The target, a Chryseobacterium peptidase: MTKINITAKIEKNGESFLFYINIFNISEETLKFNLSNNTGGLARETIHLYDKNKNRLNKGVSYMTPINNVTSLTSIETGESTQVILKANLEEIENDLFLEFKGANFNVKKDKTYYFQIEYLDTKSDMIPFNID

The starting binder, a nanobody: QVQLQESGGGLVQAGGSLRLSCAASGRTAYIYQVAWFRQTPGKEREFVAAIILKDDSTLYADSVKGRLTISRGNAKNTVSLQMNVLKPDDTAVYYCAALLYGDSEDNIYWGQGTQVTVSS

Predicted starting complex, target first:
């Protein structure tokens, strides 16, 4: 059933955000994952954002190549973990502001709090707050 | 939204060249990526090439590498597909697609298509 645990940490660096995602294998078997975001697939499939009231934001697709698909699998032994880093940048377009990951974007507002969450293999991380300033 | 209009299709002999153009209108400031796809009757649309407008990076299907080149066009809000050394297998309807920044999962817009026919 539950085979992994997921945690996240967010660091802001100017107009960039780094989302550090740790995936822990808590099962009794070696697990293999496709953790690449080279085509934006990981971000597109796993990221949820929520506003201050914890309403889920709509997610725009930000990459349209076919996923056809050299699978680059990461093996994680029992009791081990691996880290994935997802980067997002703010992009202003006319009157809109987008938080853009490779593979996904979200319409956001300045001076607002949002929550980040990763869902992978039916497992969710905690909701991690962060601010757009 | 955006409207996309392809042009430049036609009949060409094998080994020849064509230059397709995709002109965008509407909310063009929101366009993030432009791509070309192609489709033959009875088959699914097949990815051909893409350009990301932020940094002009490009991506090509293996079947067209070295023969087709996607680039920004000469006119504003245009993207071009230069097609060289054309083969009968390149015969298809070619579609331009634009991916926009947005808060909707349906943020891809398609043109009407332009026919390319390569004769032997």
């Amino acid at each position: 059933m539950t085979k992994i645990n997921i945690t996240a940490k967010i660091e802001k660096n100017g107009e960039s955000f780094l989302f550090y995602i740790n995936i822990f294998n808590i099962s009794e078997e070696t697990l293999k994952f496709n953790l690449s975001n080279n085509t934006g697939g990981l971000a597109r499939e796993t990221i949820h954002l929520y506003d201050k009231n914890k309403n889920r934001l709509n997610k725009g697709v930000s990459y349209m190549t076919p996923i056809n698909n050299v699978t680059s699998l990461t093996s994680i032994e029992t009791g081990e973990s691996t880290q994935v880093i997802l980067k997002a940048n703010l992009e202003e377009i006319e009157n809109d502001l987008f938080l853009e990951f490779k593979g996904a974007n979200f319409n956001v507002k300045k001076d607002k709090t949002y929550y980040f969450q990763i869902e992978y293999l039916d497992t969710k991380s905690d909701m991690i707050p962060f601010n757009i300033d | 939204q955006v409207q996309l209009q392809e042009s430049g299709g036609g009949l060409v002999q094998a080994g020849g060249s064509l230059r397709l153009s995709c002109a965008a209108s509407g909310r063009t400031a929101y366009i993030y990526q432009v791509a070309w796809f192609r489709q033959t009757p009875g088959k699914e649309r097949e990815f051909v090439a893409a350009i990301i407008l932020k940094d002009d990076s490009t991506l090509y299907a293996d079947s067209v590498k070295g023969r087709l080149t996607i680039s920004r066009g000469n006119a504003k809000n245009t993207v071009s597909l230069q097609m060289n050394v054309l083969k009968p297998d390149d015969t298809a309807v070619y579609y331009c697609a634009a991916l926009l920044y947005g808060d909707s999962e349906d943020n891809i817009y398609w043109g009407q298509g332009t026919q390319v026919t390569v004769s032997s």

The site combines a target loop, N58 to T65, with a strand-and-loop patch where hydrophobic I93 and F98 lie among acidic E91, E94, D96 and E100. The nanobody meets it mainly through three loops, CDR1 to CDR3. Numbering runs sequentially along each chain, without an antibody scheme.

All structures and binding effects here are computed, not measured. Each mutant edits the template, meaning the best binder so far.

Suppose we introduce Y32R+D103E. Y32 in CDR1 rests against target S62, and D103 in CDR3 makes a backbone hydrogen bond with target N58. What is predicted to happen to binding?

Prediction: Binding increases, and this mutant becomes the template. R32 adds a hydrogen bond to the target's S62 backbone and a salt bridge to its E100, while E103 pairs backbone to backbone with target V61. Either edit could explain the gain.

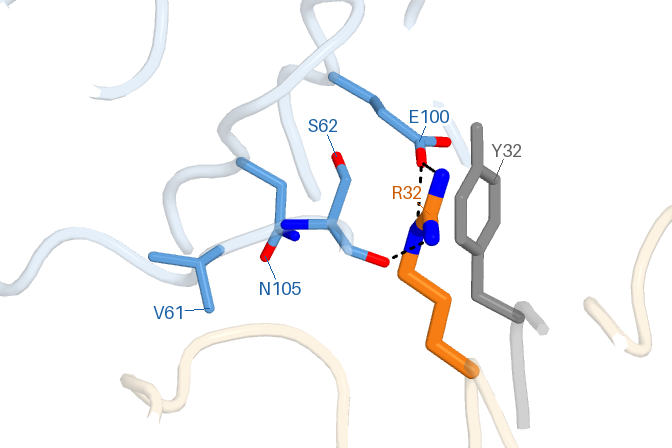
Y32R near target S62 and E100, with the old side chain gray, the new one orange and target residues blue. In every panel, a dashed line is a polar contact in that particular model; some don't hold up in repeat predictions, and the text doesn't count them.

In CDR1, Y30 lies against target I93, E94, D96 and F98, hydrogen bonding to D96 and the I93 backbone. Binder Q33 contacts target Y63 and M64. Is Y30E+Q33Y expected to be a stronger binder?

Prediction: No, far weaker. The mutant cannot be placed reliably, so its contacts are unknown. Glutamate plausibly suits this acidic, partly hydrophobic patch poorly.

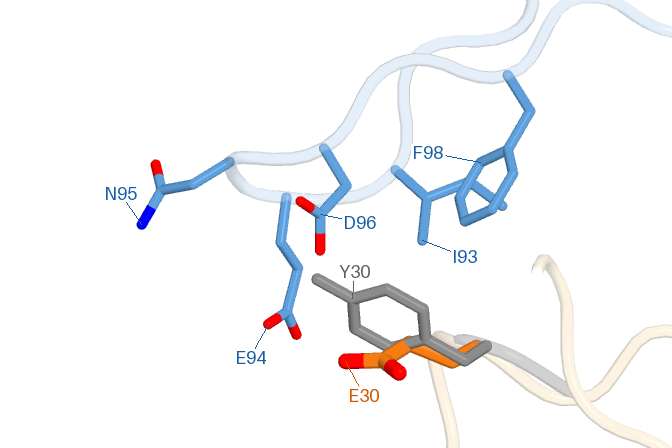
Y30E laid onto the earlier design's pose, near target I93, D96 and F98.

Is Y30A+K54T+G102N predicted to bind better or worse than the template? Besides removing that same tyrosine, it changes K54 in CDR2, salt-bridged to target E91 and E100, and G102 in CDR3, whose backbone bonds to target N105.

Prediction: Far worse. Again no dependable pose emerges. Losing both an aromatic ring and a complementary charge is a likely cause.

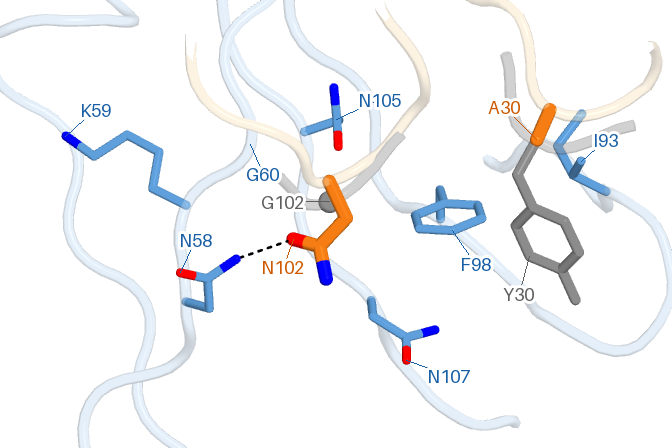
Y30A and G102N, with target N58, I93, F98 and N105.

Binder R32 engages target S62 and E100, while L99 in CDR3 sits against target V61, Y63 and M64. How does R32Y+L99N affect computed binding strength?

Prediction: It decreases. Y32 touches both of arginine's partners but forms no salt bridge. N99 bonds to the target's V61 backbone and packs only against M64. A short polar side chain may cover this hydrophobic stretch poorly.

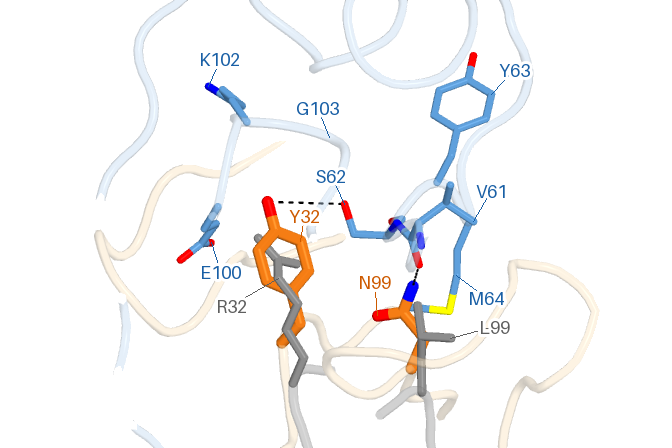
R32Y and L99N, with target V61 to M64 and E100.

What should we expect from L59I+I108K? L59 in CDR2 grazes target I67, and I108 in CDR3 leans on target M64.

Prediction: Probably diminished binding. I59 reaches target Y63 and T65, and K108 still meets M64, but binder R32, F37 and L99 each lose a contact. The fit along the target loop may be disturbed.

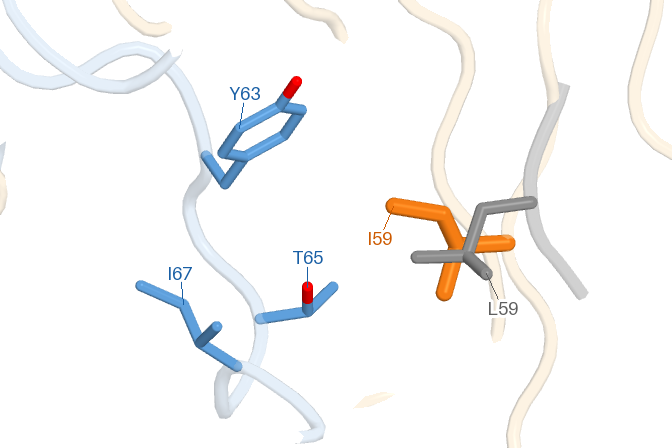
L59I beside target Y63, T65 and I67.

Now take Y101W+E105A, both in CDR3. Y101 covers target I93, F98, E100 and N105, hydrogen bonding to E100, and binder E105 forms a salt bridge with target R44. What happens to modelled binding?

Prediction: It increases, giving a new template. W101 loses the hydrogen bond but extends its packing to target E91, while A105 only brushes the target. The larger ring may outweigh the lost polar contacts, though shedding a negative charge could also help.

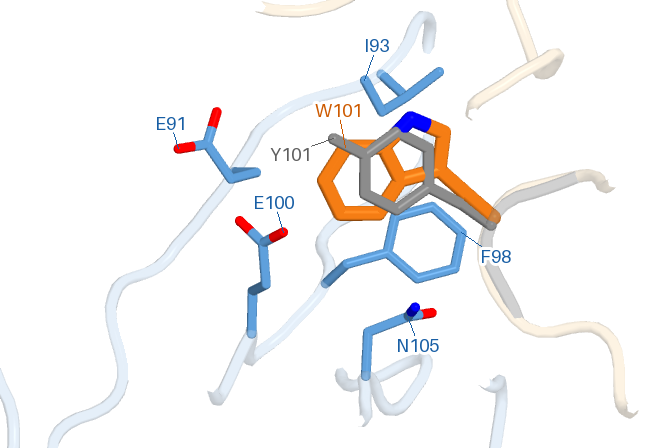
Y101W among target E91, I93, F98, E100 and N105.

Is Y30I+K54N+E103Y predicted to be a stronger binder? Y30 still covers the target's I93 patch and bonds to D96, K54 pairs with target E91 and E100, and E103 holds the backbone of target V61.

Prediction: No, much weaker. Y103 keeps the backbone bond, but I30 and N54 scarcely reach their partners, which suggests those shorter side chains are responsible.

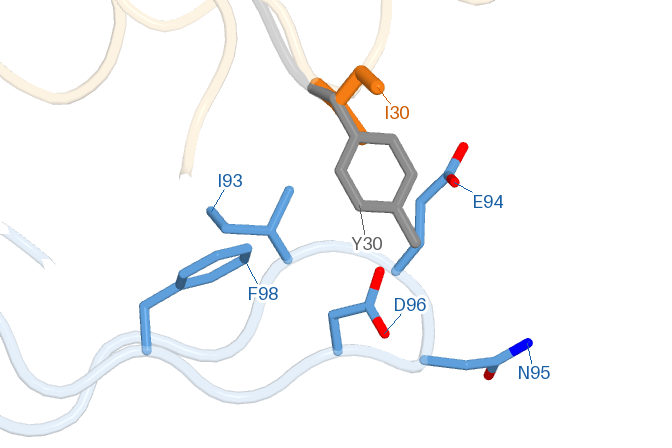
Y30I beside target I93, D96 and F98.

Would Y30F+A98R+S104Y be expected to bind better or worse? Y30 offers its hydroxyl to target D96. In CDR3, A98 skims target M64, and S104 skims target K59 to V61.

Prediction: Much worse. F30 retains most of the packing but loses target D96, R98 finds no steady partner, and Y104 remains peripheral. The missing hydroxyl may matter, as may the bulk and charge of R98.

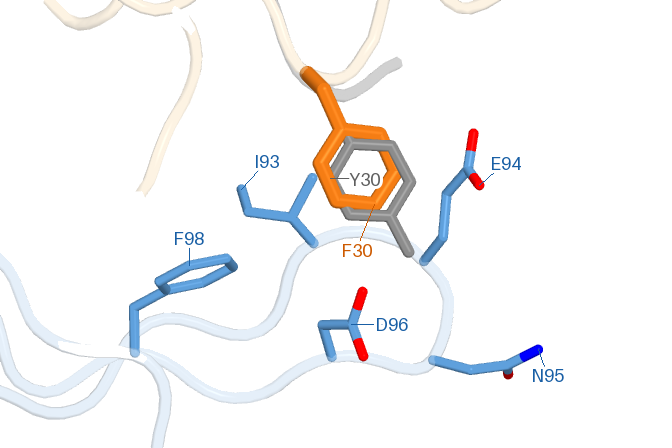
Y30F near target I93, E94, D96 and F98.

What is the impact of R32Y+D106E? R32 bonds to target S62 and E100, whereas D106 in CDR3 has no lasting target contact.

Prediction: Binding strength is essentially unaffected, and the template stays. Y32 packs against and hydrogen bonds to both target residues, apparently compensating for the salt bridge. E106 remains unengaged.

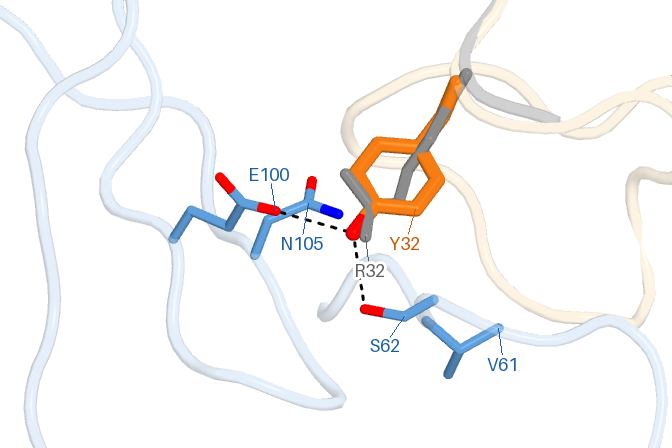
R32Y beside target S62 and E100.

What do we expect of Y30Q+Q33L+L99M? Y30 covers the target's I93 patch, Q33 bonds to the backbone of target M64, and L99 touches target V61, Y63 and M64.

Prediction: Probably greatly diminished binding. Q30 bonds to target D96 without the ring's packing, L33 loses the backbone bond, and M99 loses target Y63. A hydrogen bond alone seems insufficient at position 30, though all three edits may contribute.

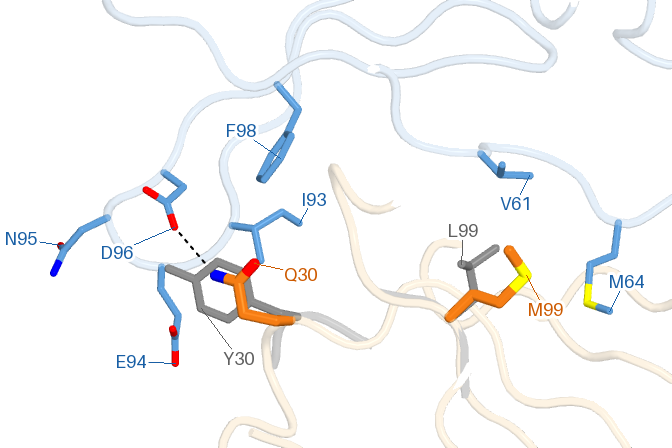
Y30Q and L99M, with target V61, M64, I93 and D96.

Suppose those three positions, with the same starting contacts, receive Y30I+Q33E+L99Y. What happens?

Prediction: Binding decreases. E33 hydrogen bonds along target S62 to M64, but I30 keeps only target I93 and F98, and Y99 only target Y63. The added polar bonds apparently cannot repay the lost contacts.

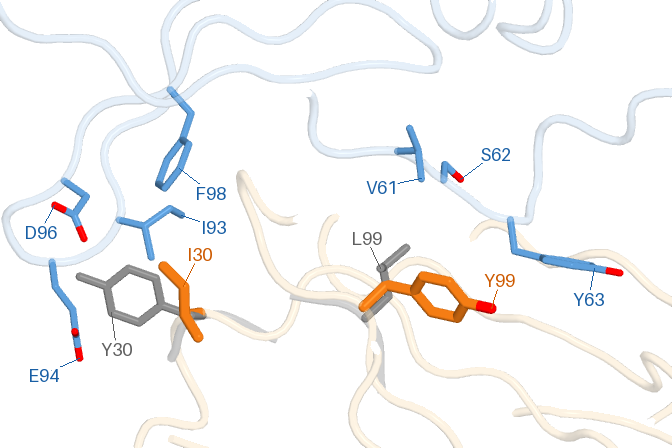
Y30I and L99Y, with target Y63, I93 and F98.

Is Y30W+L99K expected to be stronger? Again, Y30 starts on the target's I93 patch, bonded to D96, and L99 on target V61, Y63 and M64.

Prediction: No, far weaker. W30 still packs on the patch but hydrogen bonds to target E94 instead, and K99 retains only target M64. Either altered fit could be costly.

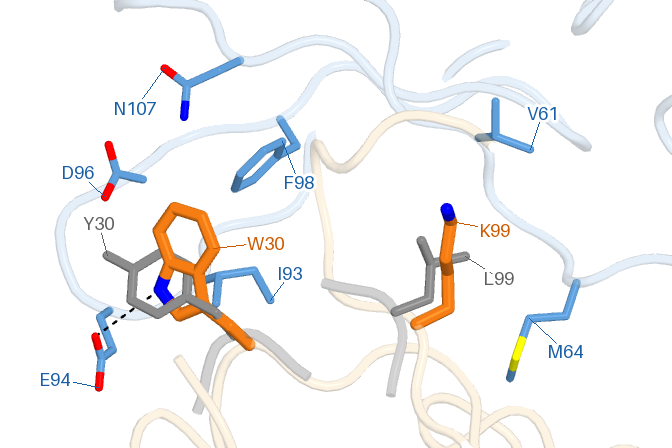
Y30W and L99K, with target M64, E94, D96 and F98.

A29 in CDR1 touches target E94, and the backbone of binder G102 bonds to target N58 and N105. Is A29T+G102Y predicted to bind better or worse?

Prediction: Far worse. T29 adds a hydrogen bond to target E94, but Y102 loses both backbone bonds, and neighboring E103 loses its bond to target V61. Glycine probably permits a close approach that a bulky ring prevents.

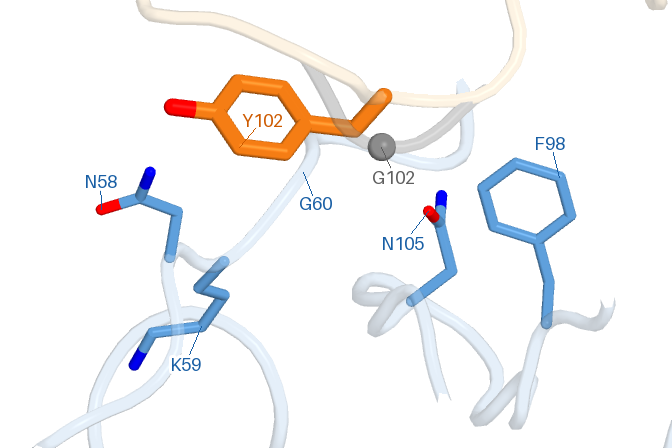
G102Y near target N58, G60, F98 and N105.

How does R32Y+L99K+D106E affect computed binding strength? R32 holds target S62 and E100, L99 contacts target V61, Y63 and M64, and D106 has no steady partner.

Prediction: It increases, and this mutant becomes the template. Y32 packs against target S62, Y63 and E100, bonding to E100, while K99 lies along target V61 and M64. Since R32Y+D106E is neutral, L99K makes the difference in this background. Lysine's long hydrocarbon stem can plausibly stand in for leucine, although the contacts do not clearly explain the gain.

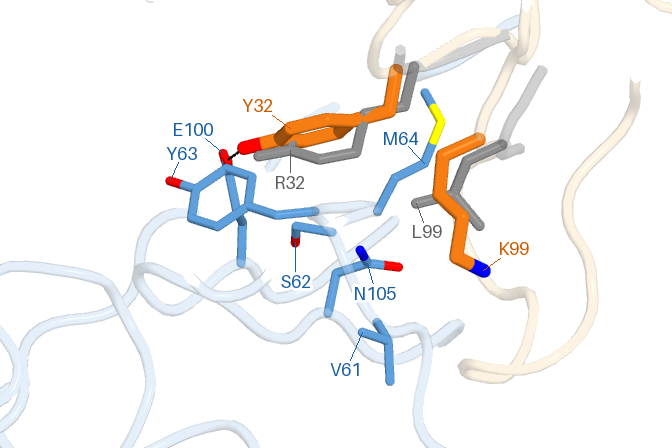
R32Y and L99K, with target V61 to M64 and E100.

What is the expected outcome of R27Q+I52R+A98S? R27 in CDR1 grazes target D96, I52 in CDR2 rests on target Y63, and A98 lightly touches target M64.

Prediction: Probably diminished binding. Q27 disengages and S98 changes little. R52 trades its packing for a salt bridge to target E100, while binder K54 loses its own, suggesting competition for one partner.

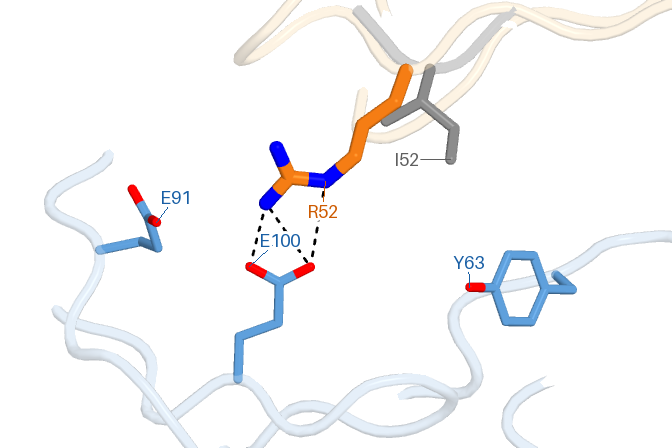
I52R near target Y63, E91 and E100.

The best design overall carries L99K+Y101W+D103E+E105A+D106E, with position 32 back to tyrosine, and is predicted to bind far better than the start.

Its sequence: QVQLQESGGGLVQAGGSLRLSCAASGRTAYIYQVAWFRQTPGKEREFVAAIILKDDSTLYADSVKGRLTISRGNAKNTVSLQMNVLKPDDTAVYYCAAKLWGESAENIYWGQGTQVTVSS

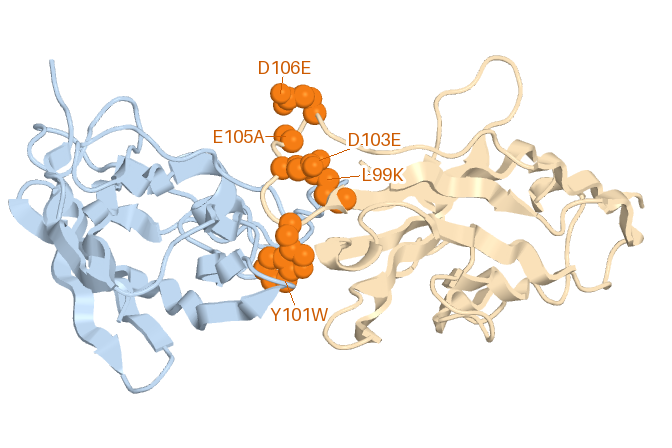
The final complex, target pale blue and binder pale orange, with side chains that differ from the start as orange spheres.

What, then, does this target want? The predictions favor two aromatic binder residues against target I93 and F98: tyrosine at 30, which also bonds to target D96, and tryptophan at 101. They favor lysine at 54 for target E91 and E100, and glycine at 102, where the binder's backbone bonds alongside that of residue 103. Along target V61 to M64, they favor glutamine at 33, isoleucine at 52 and 108, and lysine at 99 when paired with Y32 and E106. With leucine at 99, either tyrosine or arginine appears to serve at 32.

The predictions discourage bulk at binder position 102, a short polar residue at 99, and an arginine at 52 competing with K54. Above all, they discourage replacing Y30: every mutant that does so fares worse, although each also carries other edits.